The binder covers a pocket on a fungal peptidylprolyl isomerase, lined with aromatic and aliphatic side chains and bordered on one side by a rim of acidic and basic ones. The binder is a nanobody, which meets this surface with its three loops, CDR1, CDR2 and CDR3. All structures and binding outcomes here are computed predictions, not laboratory measurements.

Target sequence: MGVQKTTLQEGTGPIPKPGQQVTIQYTGYLKDTTKPDNKGEKFDSSVGRGPFVVQIGTGQVIKGWDEGVTTMKQGEKATLDITSGFPGHIPPNASLIFDVELQKVQ

Starting nanobody sequence: QVQLQESGGGLVQAGGSLRLSCTTSGFDFSQYGGNWFRQAPGEEREFVGRIQSVGGRTRYADSVKGRFTISRDNAKNTFYLQMNSLKTEDTAVYYCAALHTILDVTYWGQGTQVTVSS

Folding the sequences together gives this model.
């Protein structure tokens, strides 16, 4: 398992099944254990651009999202701590922290 | 369709400067980080630097810190590599790449040759 989920706010709606579309607001940080909540530099966010819509659980996104988001209920806010590095990404082999809100399951 | 195209490569004397551009099309670049890599003959491709999609923050390989600067212009779907104080060891094919960490998508340019002569 390459992700640890910490629930910040419980949701009340359905849990997405693999193959469903999800609508997510997120903010991504480089993991930095010297900072509060291990949140280092922000590298990406959907805030200001509109929610991210994607098929979940089918390899359309990085594995930590496929594994983490499929444990969330619609309406849930959570932090995903993704410990696997992403070769060729920001930066190579960096661990990532995402704050996510699962707004909709379709 | 999706395209990244580098420009601005060429021959330059050591100590000189070059500015590379990476023009993107066919996707919404504002959601992607802009990255530069380089590869010298017989070597592995190495990270040069990147500019984040949010806030414009940059990070550089130690070998280029203080000499290279990355910037982006989302209105032009373009990001840049300003290379100053060039050294012969900077000779390589330079590739731009747009990375979207959530989608695990990387789009690559075809590369542009930079040759630094003494």
């Amino acid at each position: 398992m390459g992700v640890q989920k910490t629930t910040l706010q419980e949701g009340t709606g359905p849990i997405p099944k693999p193959g469903q579309q999800v609508t997510i607001q997120y903010t991504g940080y480089l993991k930095d254990t010297t900072k509060p909540d291990n949140k280092g530099e922000k590298f990406d966010s959907s805030v200001g651009r509109g929610p991210f819509v994607v098929q979940i659980g089918t390899g359309q996104v990085i594995k930590g999202w496929d594994e983490g988001v499929t444990t969330m209920k619609q309406g849930e806010k959570a932090t995903l701590d993704i410990t696997s590095g992403f070769p060729g990404h920001i930066p190579p082999n960096a661990s990532l922290i995402f704050d996510v809100e699962l707004q909709k399951v379709q | 369709q999706v395209q990244l195209q580098e420009s601005g490569g060429g021959l330059v004397q050591a100590g000189g400067s070059l500015r590379l551009s990476c023009t993107t099309s066919g996707f919404d670049f504002s959601q992607y980080g802009g990255n530069w890599f380089r590869q010298a003959p017989g070597e592995e491709r190495e990270f040069v630097g990147r500019i984040q999609s949010v806030g414009g923050r940059t990070r550089y390989a130690d070998s280029v810190k203080g000499r290279f600067t990355i910037s982006r212009d989302n209105a032009k779907n373009t990001f840049y590599l300003q290379m100053n104080s060039l050294k012969t060891e900077d000779t390589a094919v330079y590739y731009c790449a747009a990375l979207h960490t959530i989608l695990d998508v990387t789009y690559w340019g075809q590369g542009t040759q930079v040759t630094v002569s003494s």

Residues are numbered sequentially along each chain, not by an antibody scheme. Each round makes one or two swaps in the nanobody and compares the result with the best design so far, which at first is the starting sequence.

What does R50L + L103Y do, in CDR2 and CDR3? Computed binding goes down. Beforehand, the binder's R50 rests against target I90 and its L103 against target F52. The variant cannot be placed reliably on the target, so its contacts are unknown. Shortening one side chain or enlarging the other could spoil the fit, and neither swap can be singled out.

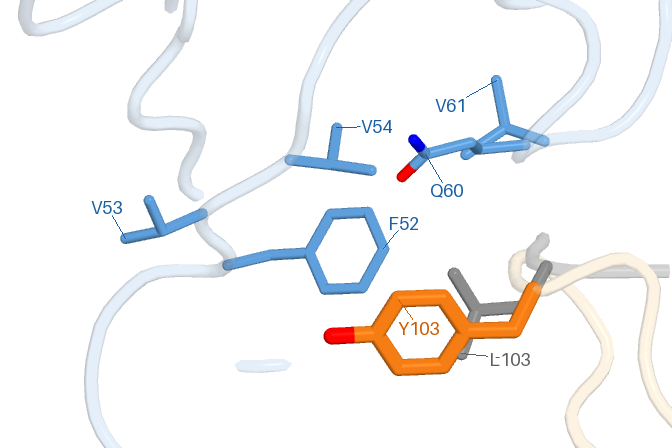
L103Y, with the old side chain in gray, the new one in orange, and target residues including F52, Q60 and V61 in blue. The close-ups each come from a single predicted structure, whose polar contacts are dashed; only those that persist from model to model count as bonds in the text.

How does T101S in CDR3 fare? Predicted affinity is about the same, and the swap is not kept. The binder's T101 lies against target F43 and H89. Serine keeps the hydroxyl and drops the methyl group. Its position is uncertain in the model, but the result suggests that this methyl contributes little by itself.

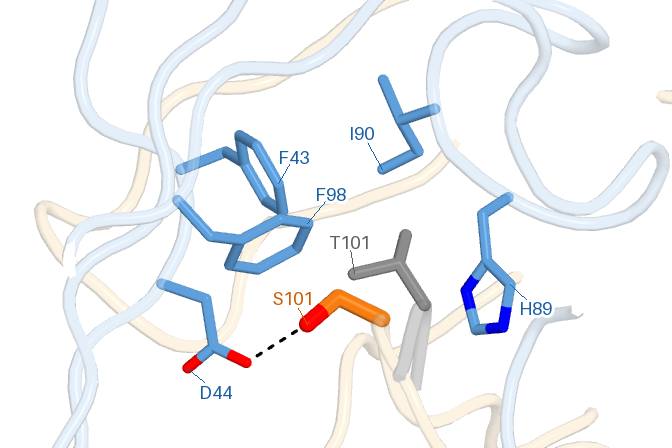
T101S beside target F43, H89 and I90.

What follows from Q31Y + D104F, which puts aromatic rings in CDR1 and CDR3? The modelled interaction gets weaker. In the starting design, Q31 touches target R49 and D104 touches target I62. The rings may be too bulky for these places, but no dependable structure of the variant shows whether either one is.

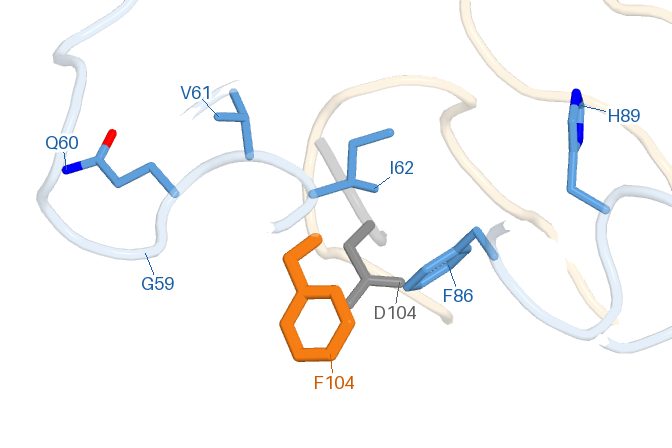
D104F near target Q60, V61 and I62.

What happens with S53P + R57T, both in CDR2? Computed binding holds about level, and the pair is set aside. The binder's S53 hydrogen-bonds to target D44, and its R57 forms a salt bridge with target E41. Proline has no hydroxyl and threonine no charge, so those bonds may matter little at this stage, or the swaps may offset each other. The new arrangement is too uncertain to tell.

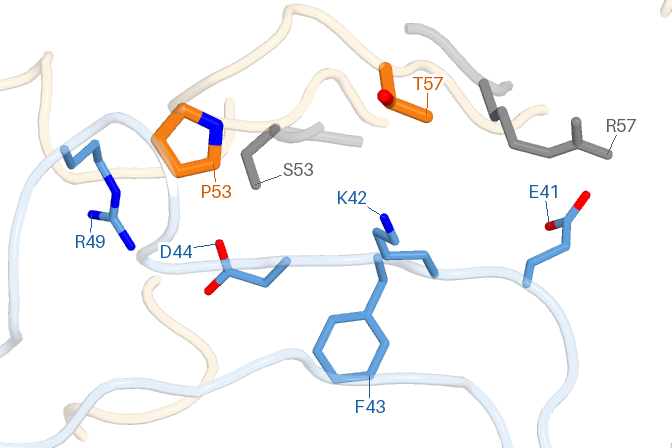
S53P + R57T with target E41, K42 and D44.

How does the design respond to I102Y in CDR3? The modelled interface deteriorates. The binder's I102 sits in the pocket among target Y26, F52, V61, W65 and F98, while its backbone hydrogen-bonds to that of target I62. The tyrosine variant has no trustworthy placement. A long ring with a polar tip plausibly fits this greasy hollow less well than a compact, branched side chain.

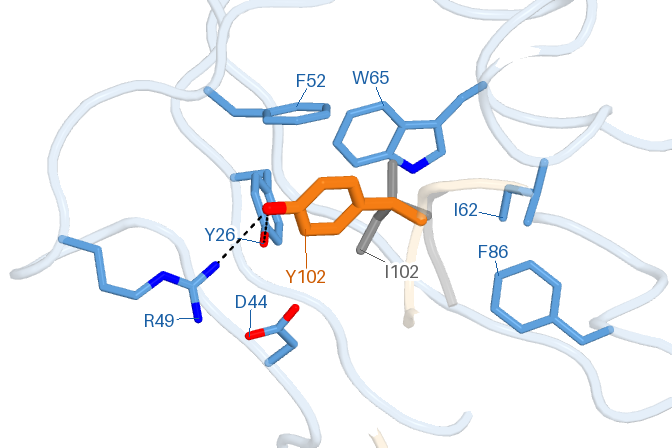
I102Y among target Y26, F52, I62 and W65.

What is the effect of R59F in CDR2? The predicted effect is roughly neutral, so R59 stays. The arginine's salt bridge to target E41 gives way to a contact between the phenylalanine and target L30, and the binder's S53 loses its hydrogen bond to target D44. The nonpolar gain may just balance the polar losses.

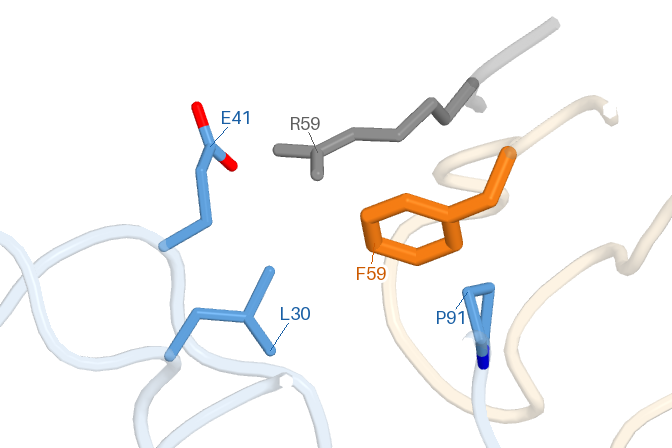
R59F with target L30, E41 and P91.

Where does R50D + I102L, in CDR2 and CDR3, lead? Predicted affinity is lower. A short acid replaces the arginine that lay against target I90, and the isoleucine in the pocket becomes an isomer with different branching. The model settles on no reliable complex, so the cause could be charge, shape or both.

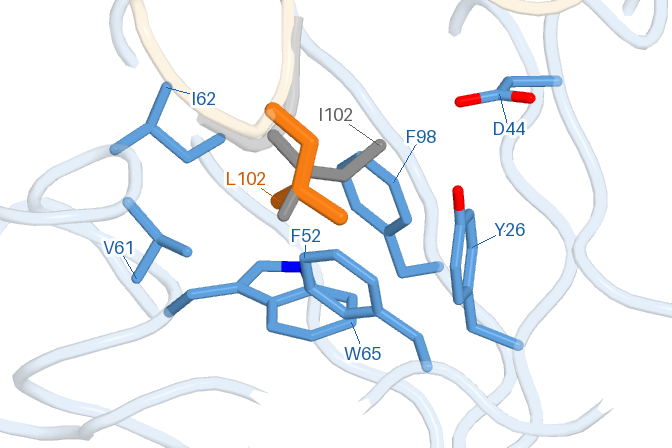
I102L among target Y26, F52, V61, W65 and F98.

What about Q31R + S53P, in CDR1 and CDR2? The modelled interaction is essentially unchanged, and neither swap is carried forward. Where the binder's Q31 leaned on target R49, arginine now sets one positive charge near another. Proline gives up the hydrogen bond to target D44 and only grazes F43, D44 and R49 on the target. Both changes look unfavorable, so the contacts do not explain the even result.

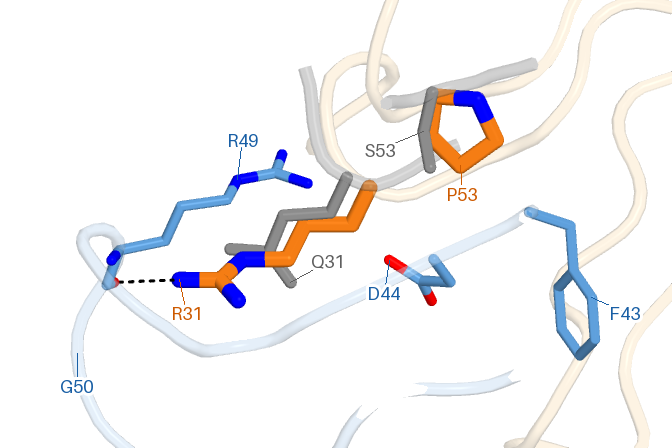
Q31R + S53P beside target F43, D44 and R49.

How does S30V + I102L, in CDR1 and CDR3, turn out? The predicted effect is negative, and the variant's contacts cannot be established. The binder's S30 only brushes target R49, whereas I102 is surrounded by the pocket. Since both pairs containing I102L lose ground, leucine is the likelier cause, though it is not tested alone.

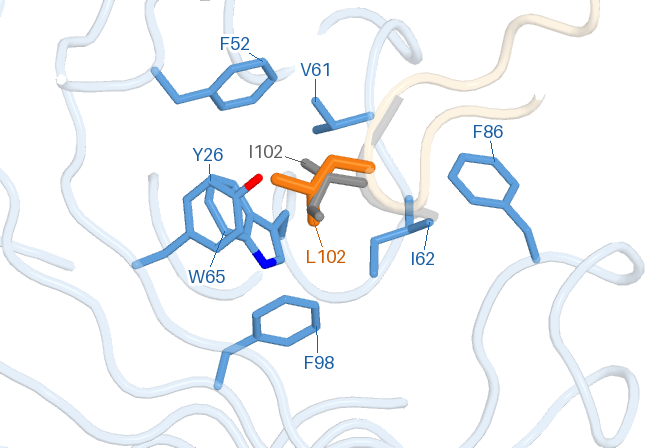
I102L with target Y26, I62, W65 and F86.

What does T101I in CDR3 do? Computed binding goes up sharply, and this becomes the best design so far. Threonine touched target F43 and H89. Isoleucine keeps F43 and meets target F86 in place of H89, and the binder's L99 also gains contact with F86. Isoleucine branches at the same carbon as threonine but is larger and wholly nonpolar, which probably suits these aromatic rings better than either threonine or serine does.

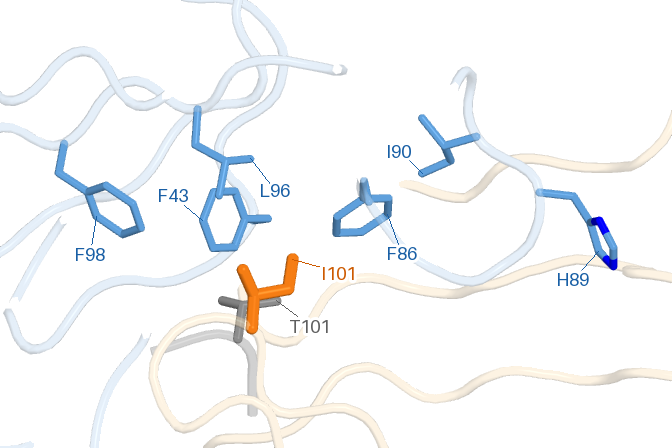
T101I among target F43, F86 and H89.

With I101 in place, what comes of S53W in CDR2? The modelled interaction gets weaker. In this design, serine hydrogen-bonds to target D44 and to the backbone of target F43. Tryptophan instead lies against target D44 and R49. The binder's Q52 gains a hydrogen bond to the backbone of target K42, while its V54 loses touch with that residue. Bulk seems a poor substitute for serine's bonds on this polar rim.

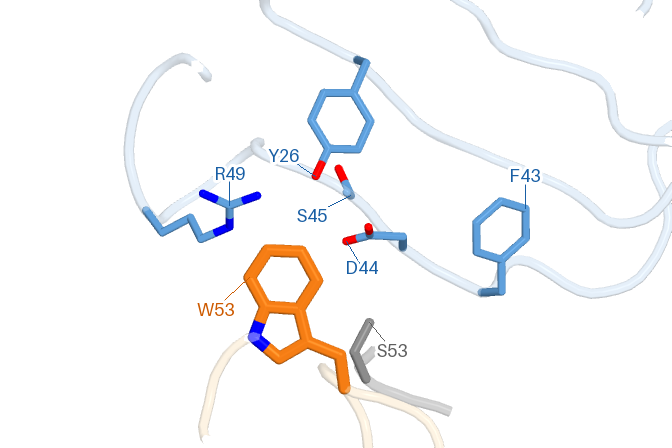
S53W beside target F43, D44 and R49.

And what of S53D at the same position? Predicted affinity is again lower, so S53 stays. Aspartate forms a salt bridge with target R49, but it loses serine's hydrogen bonds and sits close to the negative charge of target D44. The binder's Q31 also parts from target R49, and its V54 from target K42 and D44. The new bridge apparently cannot pay for the repulsion and the lost contacts.

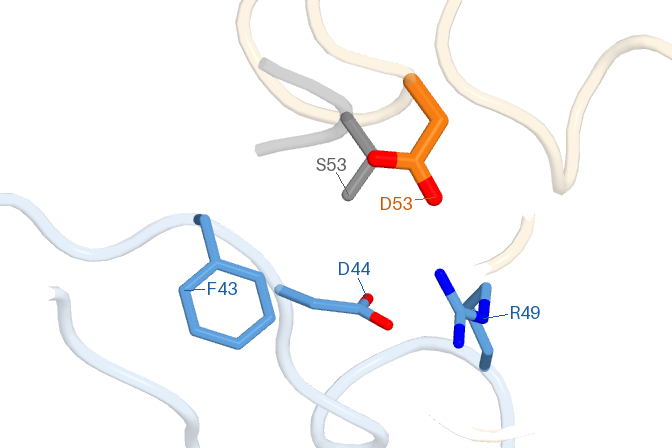
S53D with target F43, D44 and R49.

How does I101F in CDR3 compare? The modelled interface deteriorates, and isoleucine is retained. Phenylalanine touches the same target residues, F43 and F86, but contacts vanish elsewhere: binder Q31 with target R49, binder V54 with target K42, and the hydrogen bond from binder S53 to the backbone of target F43. The larger ring may shift the nanobody enough to loosen its other loops.

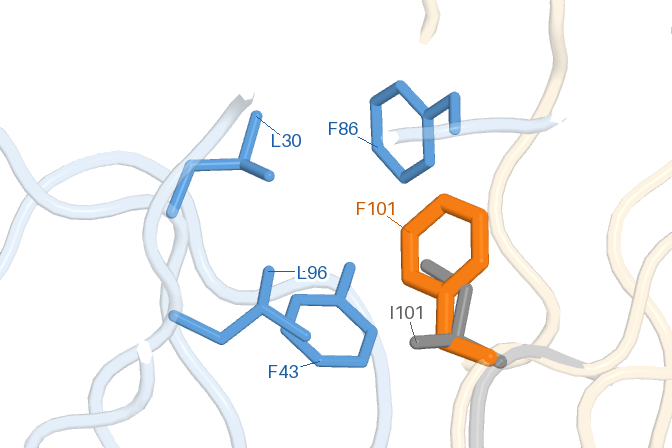
I101F among target L30, F43, F86 and L96.

What happens when R57E reverses a charge in CDR2? Predicted affinity is higher, and the swap joins T101I in the best design so far. Arginine lay against target E41 and formed a salt bridge with it. Glutamate still touches E41, now with like charges close together. These contacts do not account for the gain. The target's neighboring K42 might favor an acid, but that is conjecture.

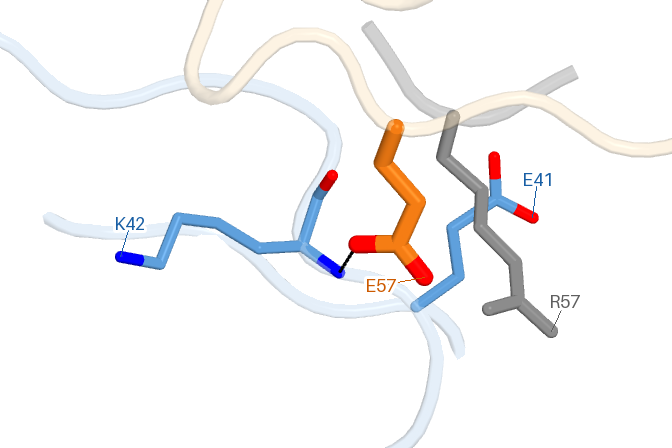
R57E beside target E41 and K42.

What does Q52N + G56D, also in CDR2, bring? The modelled interface improves, and both swaps are carried forward. The binder's Q52 hydrogen-bonded to target E41 and touched both E41 and F43. The shorter asparagine keeps F43 and bonds to the backbone of target K42. Glycine had no steady contact, whereas D56 forms a salt bridge with K42.

Elsewhere, the binder's E57 now rests on target K42, and its S53 and the backbone of its S30 gain hydrogen bonds to target R49. In exchange, S53 loses its bond to the backbone of target F43, and binder V54 leaves target K42 and D44. Closer engagement of K42 and R49 is a plausible reason for the gain, but the credit belongs to the pair.

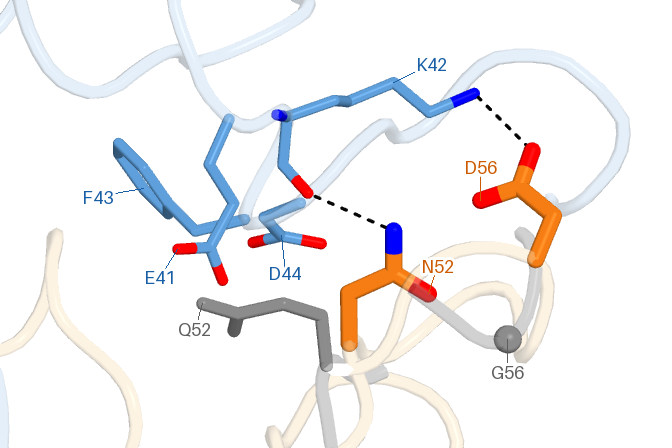
Q52N + G56D with target E41, K42, F43 and D44.

How does R59H in CDR2 fare? Computed binding stays about where it was, and R59 is kept. Arginine lies along target E41 in a salt bridge, while histidine hardly reaches it. Together with the phenylalanine result, this suggests that the bridge is dispensable.

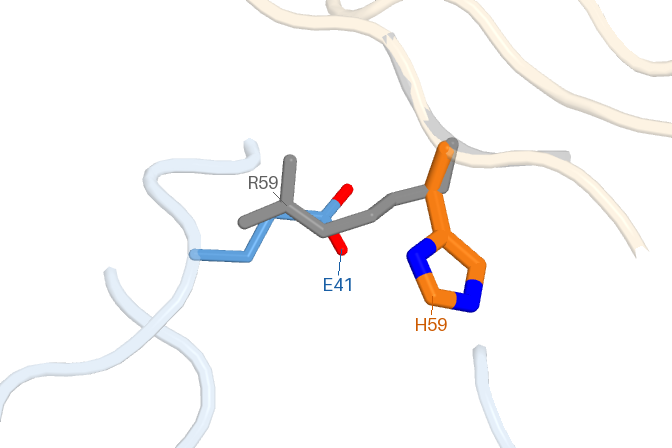
R59H next to target E41.

The best design overall carries Q52N + G56D + R57E + T101I. Its predicted binding is far stronger than that of the starting nanobody, and its interface is modelled with confidence.

Final nanobody sequence: QVQLQESGGGLVQAGGSLRLSCTTSGFDFSQYGGNWFRQAPGEEREFVGRINSVGDETRYADSVKGRFTISRDNAKNTFYLQMNSLKTEDTAVYYCAALHIILDVTYWGQGTQVTVSS

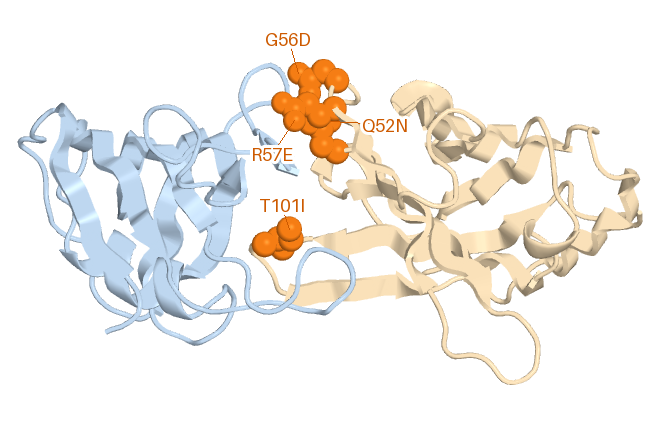
The whole final complex, with the target in pale blue, the binder in pale orange, and the side chains changed by Q52N + G56D + R57E + T101I as orange spheres.

In the target's pocket, the predictions favor branched, nonpolar side chains of moderate size on CDR3. Isoleucine at binder position 101, against target F43 and F86, gives the largest computed gain. Isoleucine at 102 sits among target Y26, F52, V61, W65 and F98, with a backbone hydrogen bond to I62. Around them, the binder's L99 covers target H89, and its H100 and L103 cover target F52.

Along the charged rim, the predictions favor polar side chains on CDR2: serine at 53 to hydrogen-bond with target D44 and R49, and asparagine at 52 paired with aspartate at 56 to engage target K42. Glutamate is preferred to arginine at 57, while position 59 tolerates both replacements tried.

The modelled results argue against aromatic rings at binder positions 101 and 102, and against tryptophan or aspartate at 53. Leucine at 102 is suspect too, although that evidence comes only from paired swaps, as does the case against the changes at 50, 103 and 104. A salt bridge alone is a poor guide on this rim, where opposite charges sit side by side and a residue that attracts one can repel its neighbor.